# Fitting a minibinder to an acid-rimmed hydrophobic patch

The chemical problem at this site was how to cover nonpolar side chains that lie among carboxylates. Burying the former is generally favorable, but stripping water from the latter is costly unless they find polar partners. The target was 6-carboxy-5,6,7,8-tetrahydropterin synthase from Actinomycetota, and the binder was a helical protein of 87 residues. Every structure and outcome here came from computation, not from an assay.

Target sequence: MGKYSIRVEKDYLKFSAAHFLIFSEKCERLHGHNYAVSVELEGELDETGYVFDFIVLKEFAEQHCNKLDHRTLIPSKNKNIEIVETNGSVEVKFRDKRFVFPESDVLILPIKNCTAELLASYLCQKVKEDLDDIGITNITSIKVGVEESPGQAAYYIEEIG

Starting binder: GGSSDRADRRRFIAMLALRLMRDLMDRFGKGDDDGAELRDYIRRRPPTFRALLAAASKSIDTLSEEERREFEEFAARVDRILAELAQ

The two are predicted to dock like this:
Amino acid sequence: MGKYSIRVEKDYLKFSAAHFLIFSEKCERLHGHNYAVSVELEGELDETGYVFDFIVLKEFAEQHCNKLDHRTLIPSKNKNIEIVETNGSVEVKFRDKRFVFPESDVLILPIKNCTAELLASYLCQKVKEDLDDIGITNITSIKVGVEESPGQAAYYIEEIG
Amino acid sequence: GGSSDRADRRRFIAMLALRLMRDLMDRFGKGDDDGAELRDYIRRRPPTFRALLAAASKSIDTLSEEERREFEEFAARVDRILAELAQ
């Protein structure tokens, strides 16, 4: 039982972002990565013999990468930080540690930490929403890879129906 | 999602259709081949373009007047190309 898949990756599926990981006992110093992204769809062939269009998939992924690009990523579901949004600023507190950013420099994500794994699942959910919005029904799984450094990538796989 | 999330996704899909059109025109529409390369690309992917246009058409109210005209021009071109496929 073979399965069909397509994959997009490379130079235009990238974003540069700053973050700091937060654990119960530690909050990292602010730092950043040049992330590379890959998206793979597995599914059945449509009436013309395609799983999905490469250019359309690239556009989905690229637009989500663009929203993350040049932002400081803040994980709103992390239980160890307090996030306060006041007068055009975002303040993030971890114990006696405090960050303050202009609101426009920040992207608050509904995830527990901005690890490569959780960024992969976040982007996977965004692509799934796009496929759902256009009514695509032949896709059976979505796999997203997020690479923080060459050769160091995390993957998330979402099974659909 | 709340209503603002739904509205954001509606506009995202409409704007995606516009950006995709611009990208396809940049890739395939600049030659002196009378648009043959663009036409061939679209003809090989009827379900994708039908699905995309159908979804974006439901959200054209999220576009400015100028964006709407651009989308309608693109959609008409795709419709003509796909109509030829049915013959």
């Amino acid at each position: 039982m073979g399965k069909y898949s397509i994959r997009v990756e490379k130079d235009y599926l990238k974003f540069s972002a700053a973050h700091f990981l937060i654990f119960s006992e530690k909050c990292e110093r602010l730092h950043g990565h040049n992330y590379a992204v890959s998206v793979e769809l597995e599914g059945e062939l449509d009436e013309t013999g395609y799983v999905f269009d490469f250019i359309v998939l690239k556009e989905f992924a690229e637009q989500h990468c663009n929203k993350l690009d040049h932002r400081t990523l803040i994980p709103s579901k992390n239980k160890n930080i307090e996030i306060v949004e006041t007068n055009g600023s975002v303040e993030v507190k971890f114990r006696d540690k405090r960050f303050v950013f202009p609101e426009s420099d920040v992207l608050i994500l509904p995830i527990k930490n901005c690890t490569a794994e959780l960024l992969a699942s976040y982007l996977c959910q965004k692509v799934k929403e796009d496929l759902d919005d256009i009514g695509i029904t032949n896709i059976t799984s979505i796999k997203v890879g997020v690479e923080e450094s060459p050769g160091q990538a995390a993957y998330y796989i979402e099974e659909i129906g | 999602g709340g209503s603002s999330d739904r509205a954001d996704r509606r506009r995202f899909i409409a704007m995606l259709a516009l950006r995709l059109m611009r990208d396809l025109m940049d890739r395939f529409g600049k030659g002196d081949d009378d648009g043959a390369e663009l036409r061939d690309y679209i003809r090989r992917r009827p379900p994708t373009f039908r699905a995309l246009l159908a979804a974006a058409s439901k959200s054209i109210d999220t576009l400015s007047e100028e964006e709407r005209r651009e989308f309608e021009e693109f959609a008409a071109r795709v419709d003509r190309i796909l109509a030829e496929l049915a013959q």

A script chose the mutations, and each step was compared with the parent sequence, the best design up to that point. Residues belong to the binder unless marked as the target's.

## Step 1: p.Phe12Leu/p.Asp23Glu

This pair was predicted to leave the stability of the complex about unchanged, so the parent sequence stayed. In helix 1, Phe12 lay against target Gln63, His64, Lys67 and Asp130, whereas the smaller leucine reached only Gln63 and Lys67. Glu23, like the aspartate before it, sat near the equally negative target Glu59. Arg19 gained salt bridges to target Glu59 and Glu62, perhaps offsetting the lost packing and Arg50's broken bridge to target Glu47.

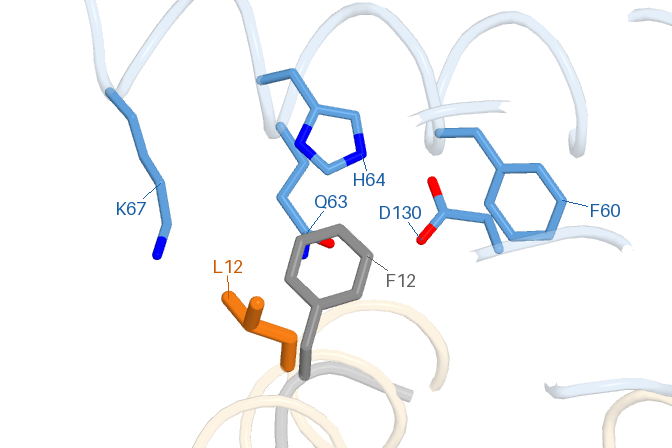
Close-up of p.Phe12Leu with target Phe60, Gln63, His64, Lys67 and Asp130 (old side chain gray, new orange, target blue). These views use one predicted model apiece and draw its polar contacts as dashes; a bond that most other predictions lack is treated as absent in the text.

## Step 2: p.Glu73Arg

The charge reversal p.Glu73Arg made no appreciable predicted difference and was dropped. Neither side chain at this helix 4 position touched the target consistently. Arg50 again lost its salt bridge and Pro46 left target Thr48, apparently at little cost.

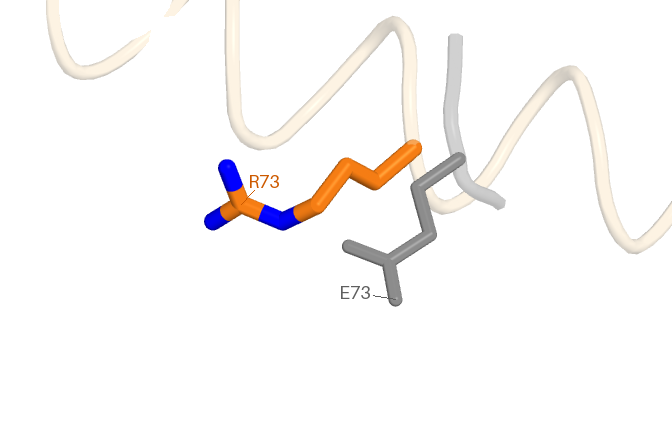
Close-up of p.Glu73Arg, with no target residue near enough to draw.

## Step 3: p.Arg9His/p.Phe12Leu

Together, these mutations were predicted to destabilize the complex and were discarded. Arg9 had rested on target Glu129 and formed a salt bridge with target Asp133, a role poorly suited to the shorter, mostly neutral histidine. The variant could not be placed reliably on the target. Since Leu12 had been tolerated in step 1, suspicion fell on His9, although it was never tested alone.

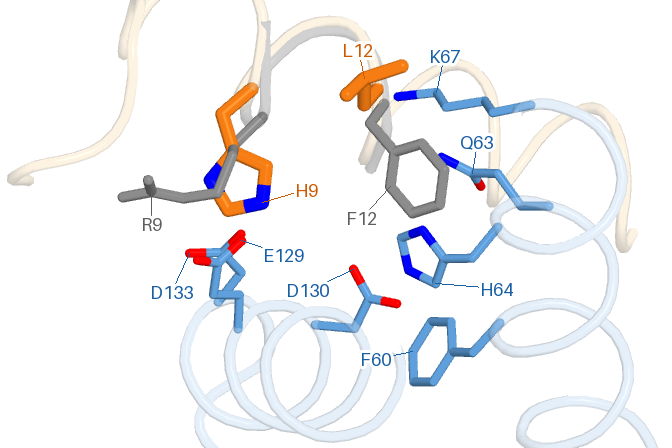
Close-up of p.Arg9His/p.Phe12Leu with target Phe60, Gln63, His64, Lys67, Glu129, Asp130 and Asp133.

## Step 4: p.Arg44Gln

Predicted stability held level with p.Arg44Gln, which was not kept. Both side chains at this helix 2 position only grazed target Thr48 and Tyr50, so the positive charge seemed dispensable.

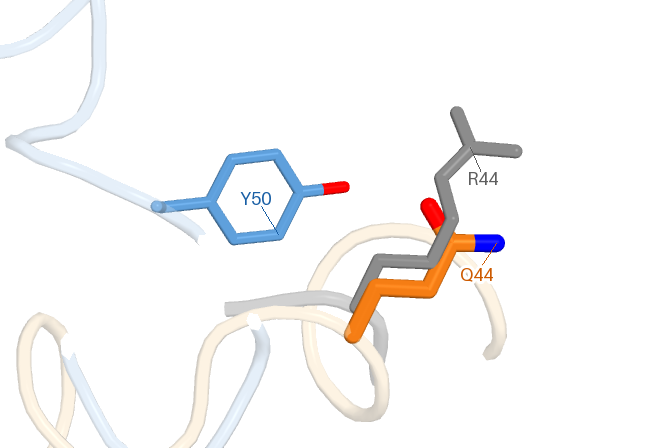
Close-up of p.Arg44Gln beside target Tyr50.

## Step 5: p.Ile13Lys/p.Leu20Ala

A large destabilization was predicted for this pair, and the parent sequence stood. Ile13 had packed against target Asp133 and Ile134, and Leu20 against target Ile55 and Val56. The variant had no dependable binding pose. Putting a charge beside an isoleucine and shortening a hydrophobic contact could each have hurt, but their effects were not separated.

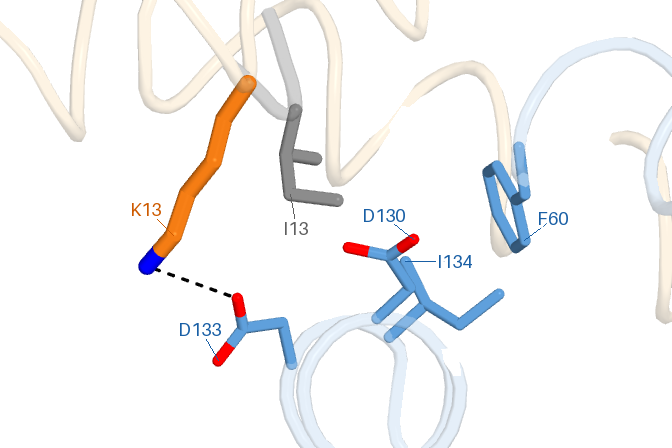
Close-up of p.Ile13Lys with target Phe60, Asp130, Asp133 and Ile134.

## Step 6: p.Leu16Ala

On its own, p.Leu16Ala was predicted to stabilize the complex greatly, and it entered the parent sequence. Leucine had pressed against target Glu59 and Phe60, while alanine touched just Phe60. Phe12 now reached that ring too, and Arg19 formed salt bridges with target Glu59 and Glu62, although Arg50 lost its own.

The likely explanation was that leucine had been too bulky, crowding a carboxylate and keeping helix 1 from settling. A smaller hydrophobic residue can serve better when it lets its neighbors make contact.

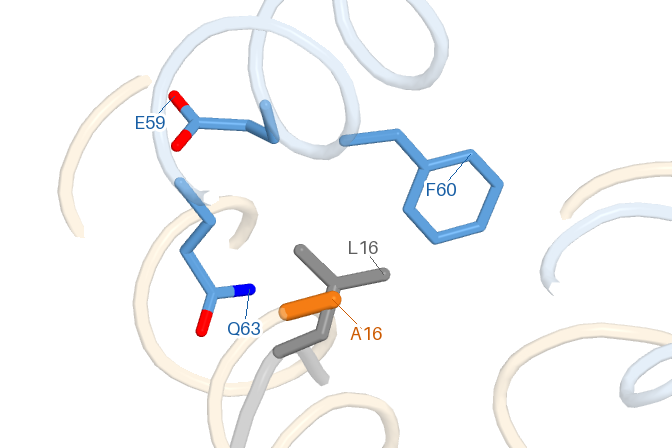
Close-up of p.Leu16Ala with target Glu59, Phe60 and Gln63.

## Step 7: p.Thr48Ser/p.Leu82Tyr

These two mutations were predicted to stabilize the complex by a wide margin, and both were carried forward. In helix 3, Thr48 had lain against target Asp53 and Val56. Serine instead met target Phe52 and hydrogen-bonded to the backbone of target Asp53. In the adjoining loop, Arg45 gained contact with target Ile55, and Pro46 with target Tyr50 and Asp53. Meanwhile, Leu24 and Arg27 eased away from target Ile55, and Asp23 lost a salt bridge to target Lys58.

Removing threonine's methyl group plausibly let the loop sit closer. Position 82 in helix 4 had no lasting target contact either way, but an indirect contribution could not be excluded.

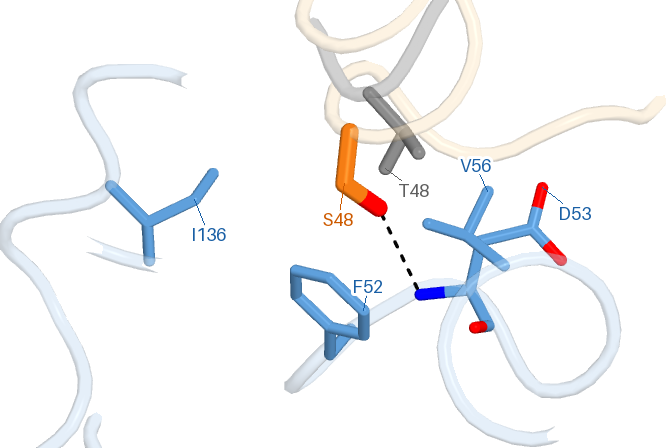
Close-up of p.Thr48Ser with target Phe52, Asp53, Val56 and Ile136.

## Step 8: p.Met15Glu/p.Ala51Gln

The prediction for this pair was essentially neutral, so neither mutation was retained. Position 15 only brushed target Gln63 as either residue. In helix 3, Ala51 had skimmed target Ile134 and Ile136, and the longer glutamine reached a hydrogen bond with the backbone of target Gly135, without evident net benefit.

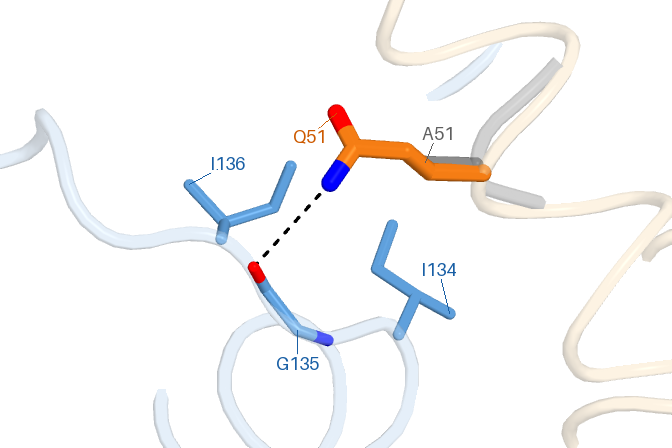
Close-up of p.Ala51Gln with target Ile134, Gly135 and Ile136.

## Step 9: p.Phe28Tyr/p.Ala51Gln

This combination was predicted neither to stabilize nor to destabilize the complex, and was set aside. Position 28 in helix 1 had no persistent target contact, with or without the added hydroxyl. Gln51 again bonded to the backbone of target Gly135.

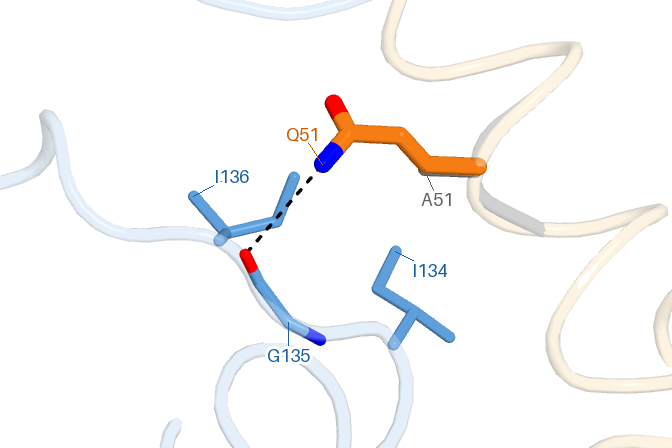
Close-up of p.Ala51Gln beside target Ile134, Gly135 and Ile136.

## Step 10: p.Arg19His/p.Ser48Ala

Predicted stability hardly moved with these mutations, leaving the parent sequence in place. His19 replaced arginine's salt bridges with hydrogen bonds to target Glu59 and Gln63. Ala48 still touched target Phe52 but could not make serine's hydrogen bond. Unless the two changes offset each other, small size mattered more than the hydroxyl at position 48.

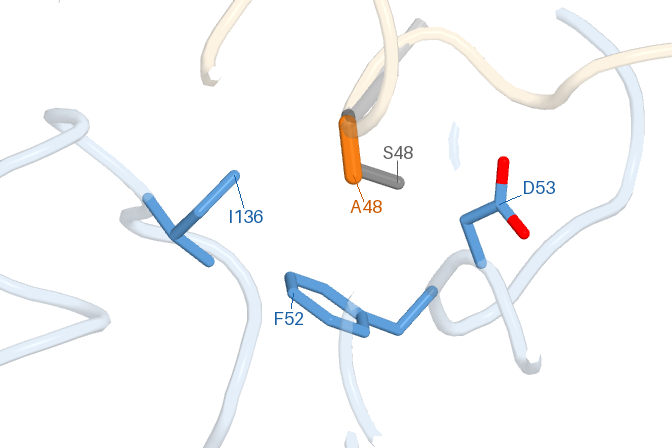
Close-up of p.Ser48Ala with target Phe52, Asp53 and Ile136.

## Step 11: p.Phe12Leu/p.Arg44Ile/p.Pro47Tyr/p.Ser48Val

This set was predicted to destabilize the complex severely and was rejected. Leu12 kept only target Gln63 from phenylalanine's broad footprint. Val48 lost serine's hydrogen bond and lay against target Phe52, Asp53 and Val56, much as the similarly branched threonine had. Ile44 gained contacts with target Thr48 and Tyr50, and Tyr47 reached target Ile136 and the backbone of target Thr137.

However, Arg45 and Pro46 lost the contacts with target Ile55 and Tyr50 acquired in step 7. Added bulk may have displaced the loop, though no single mutation could be blamed.

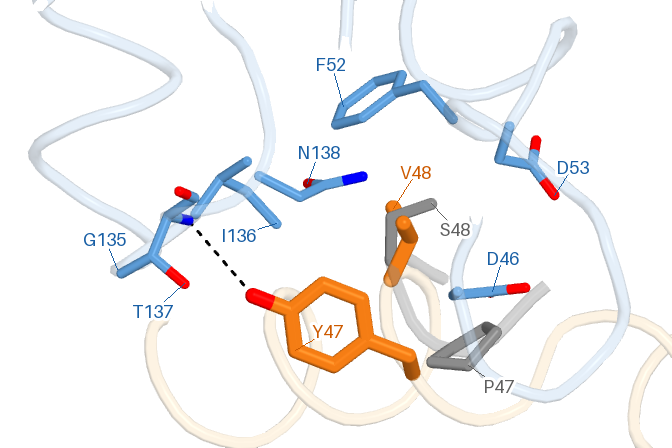
Close-up of p.Pro47Tyr/p.Ser48Val with target Asp46, Phe52, Asp53, Gly135, Ile136, Thr137 and Asn138.

## Step 12: p.Ile13Val/p.Leu52Asn

Predicted stability fell sharply with this pair, which was discarded. Ile13 and Leu52 had both covered target Phe60, with Leu52 also reaching target Val56 from helix 3. No reliable pose emerged for the variant. Valine's shorter reach and asparagine's polar amide could both have weakened this hydrophobic cluster.

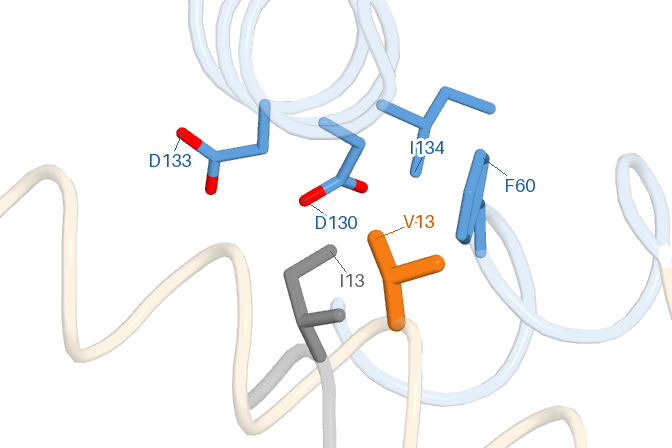
Close-up of p.Ile13Val with target Phe60, Asp130, Asp133 and Ile134.

## Step 13: p.Arg44Leu/p.Arg45Lys

These mutations were predicted to destabilize the complex strongly, and the parent sequence remained. Leu44 stayed as peripheral as arginine had been. Lys45 preserved the salt bridge to target Asp53 but lost arginine's packing against target Asp53 and Ile55, and Phe49 also left that isoleucine. New bonds from Arg9 to target Glu129 did not compensate. Position 45 probably needed arginine's length and flat guanidinium as well as its charge, although Leu44 might have contributed.

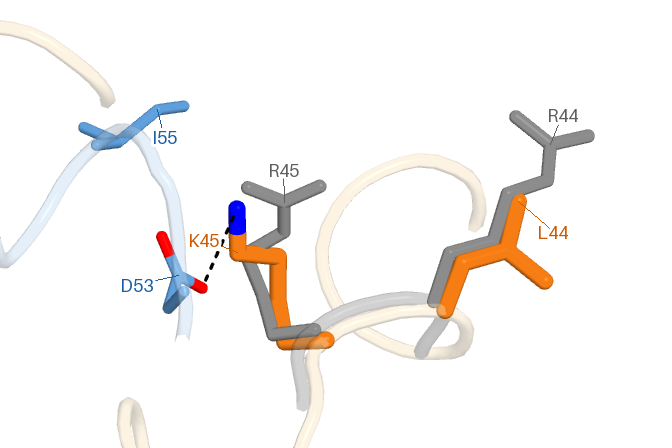
Close-up of p.Arg44Leu/p.Arg45Lys with target Asp53 and Ile55.

## Step 14: p.Arg45Tyr/p.Pro47Leu/p.Ala51Asp/p.Leu52Met

A major loss of predicted stability ruled out this set. Tyr45 lay on target Tyr50 and Asp53, without arginine's salt bridge or its contact with target Ile55. Leu47 kept target Asp46 but lost target Thr48, Met52 kept target Phe60 but lost target Val56, and Asp51 remained marginal. Pro46 and Phe49 also shed contacts. The damage appeared spread across the loop and helix 3, with no isolated cause.

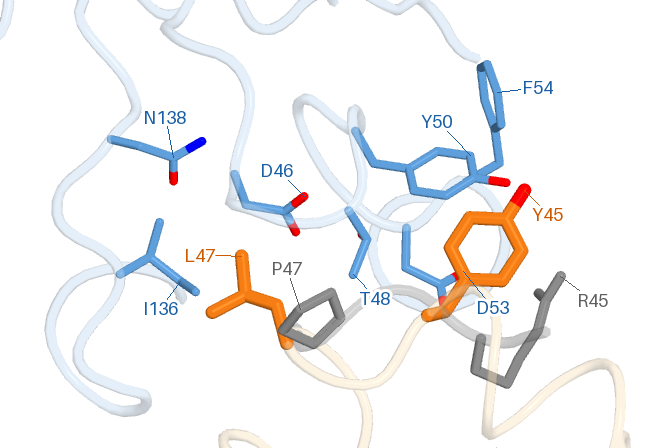
Close-up of p.Arg45Tyr/p.Pro47Leu with target Asp46, Thr48, Tyr50, Asp53, Phe54, Ile136 and Asn138.

## Step 15: p.Pro46Leu/p.Leu52Glu

This pair was predicted to be highly destabilizing and was not adopted. Pro46 had nestled against target Tyr50, Phe52 and Asp53, and Leu52 against target Val56 and Phe60. The variant's placement was uncertain. Losing proline's rigidity or burying a carboxylate on a nonpolar surface could each explain the result.

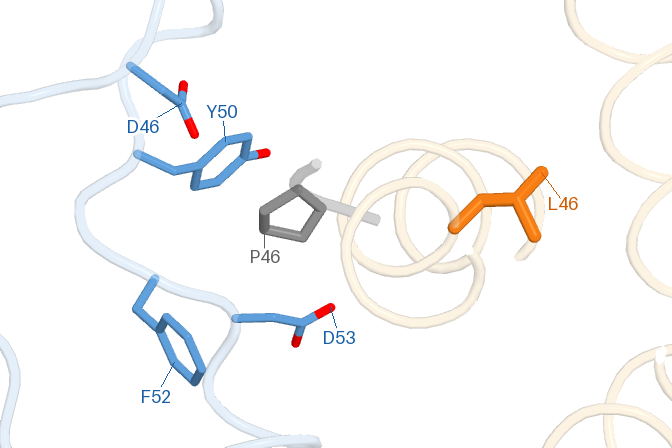
Close-up of p.Pro46Leu, laid onto the parent sequence's pose, with target Asp46, Tyr50, Phe52 and Asp53.

## Step 16: p.Ala51Gln

Tested alone, p.Ala51Gln left predicted stability about the same and was not kept. Its hydrogen bond to target Gly135 reappeared, but may merely have replaced bonds to water.

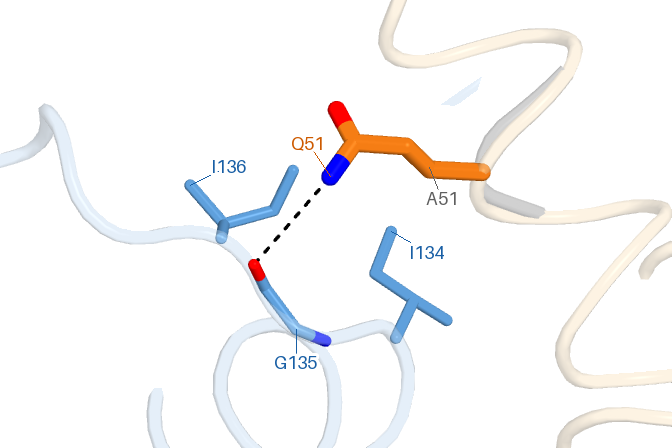
Close-up of p.Ala51Gln near target Ile134, Gly135 and Ile136.

## Step 17: p.Leu24Ala/p.Ala51Gln/p.Ile60Ala/p.Phe74Lys

This set was predicted to stabilize the complex, and all its mutations joined the parent sequence. Ala24 gave up leucine's faint contact with target Ile55, and Gln51 bonded to target Gly135 as before. Positions 60 and 74, in helices 3 and 4, made no steady contact before or after. Elsewhere, Ala16, Arg19 and Leu20 gained packing against target Glu59.

Because Gln51 alone had been neutral, the gain probably required some of the other mutations. They may have shifted helix 1, but their own contacts did not explain the result.

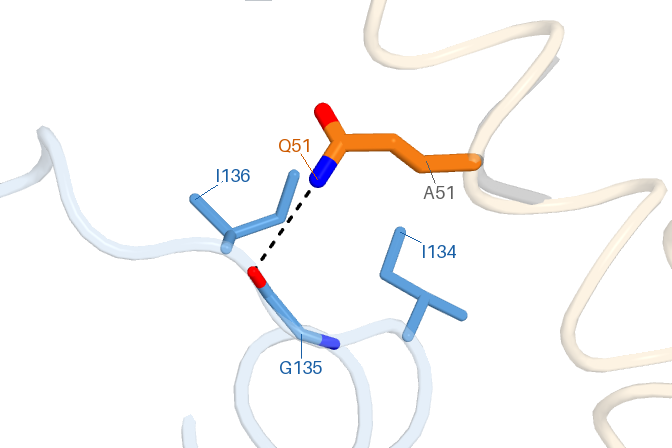
Close-up of p.Ala51Gln alongside target Ile134, Gly135 and Ile136.

## Step 18: p.Arg19Ser

No real change in stability was predicted for p.Arg19Ser, so arginine stayed. Serine exchanged the salt bridge to target Glu59 for a hydrogen bond and gave up packing against target Glu59 and Gln63. As with histidine, a neutral polar partner seemed sufficient.

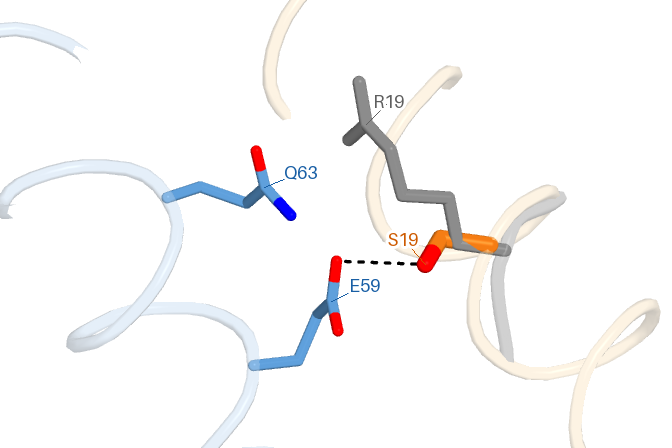
Close-up of p.Arg19Ser with target Glu59 and Gln63.

## The resulting design

The best design overall came from step 17 and also carried the mutations from steps 6 and 7. It was predicted to form a far more stable complex than the starting binder, with a confidently modelled interface.

Final binder: GGSSDRADRRRFIAMAALRLMRDAMDRFGKGDDDGAELRDYIRRRPPSFRQLLAAASKSADTLSEEERREFEEKAARVDRIYAELAQ

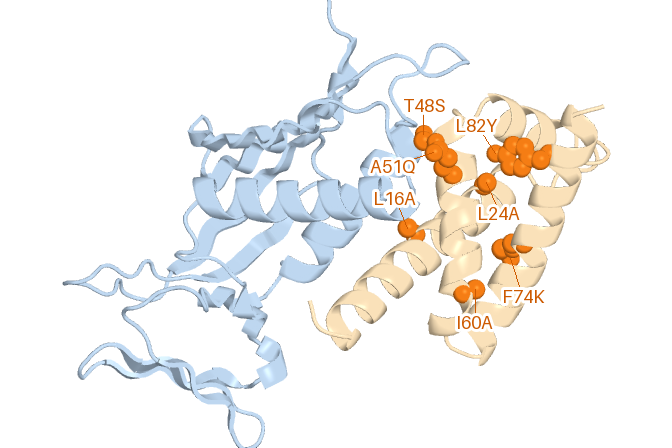
The whole final complex, with the target pale blue, the binder pale orange and side chains that differ from the start as orange spheres.

## What this target wanted from a binder

The predictions favored a close hydrophobic fit over target Ile55, Val56, Phe60 and Ile134, supplied by Phe12, Ile13, Leu20, Phe49 and Leu52. Small side chains were favored at the apparent tight spots, with alanine at 16 and serine, or possibly alanine, at 48. Pro46 and Pro47 fitted the target loop spanning Asp46 to Asp53.

At the acidic rim, the predictions favored keeping Arg45 against target Asp53 and probably Arg9 against target Asp133. Position 19 accepted several polar residues, and the extra hydrogen bond at 51 brought no predicted gain alone.

The changes to avoid were bulk at 16, branching at 48, polar or charged residues at 13 and 52, and replacement of Arg45 or either proline. Only the preference at 16 rested on an isolated mutation, while the others were inferred from combinations.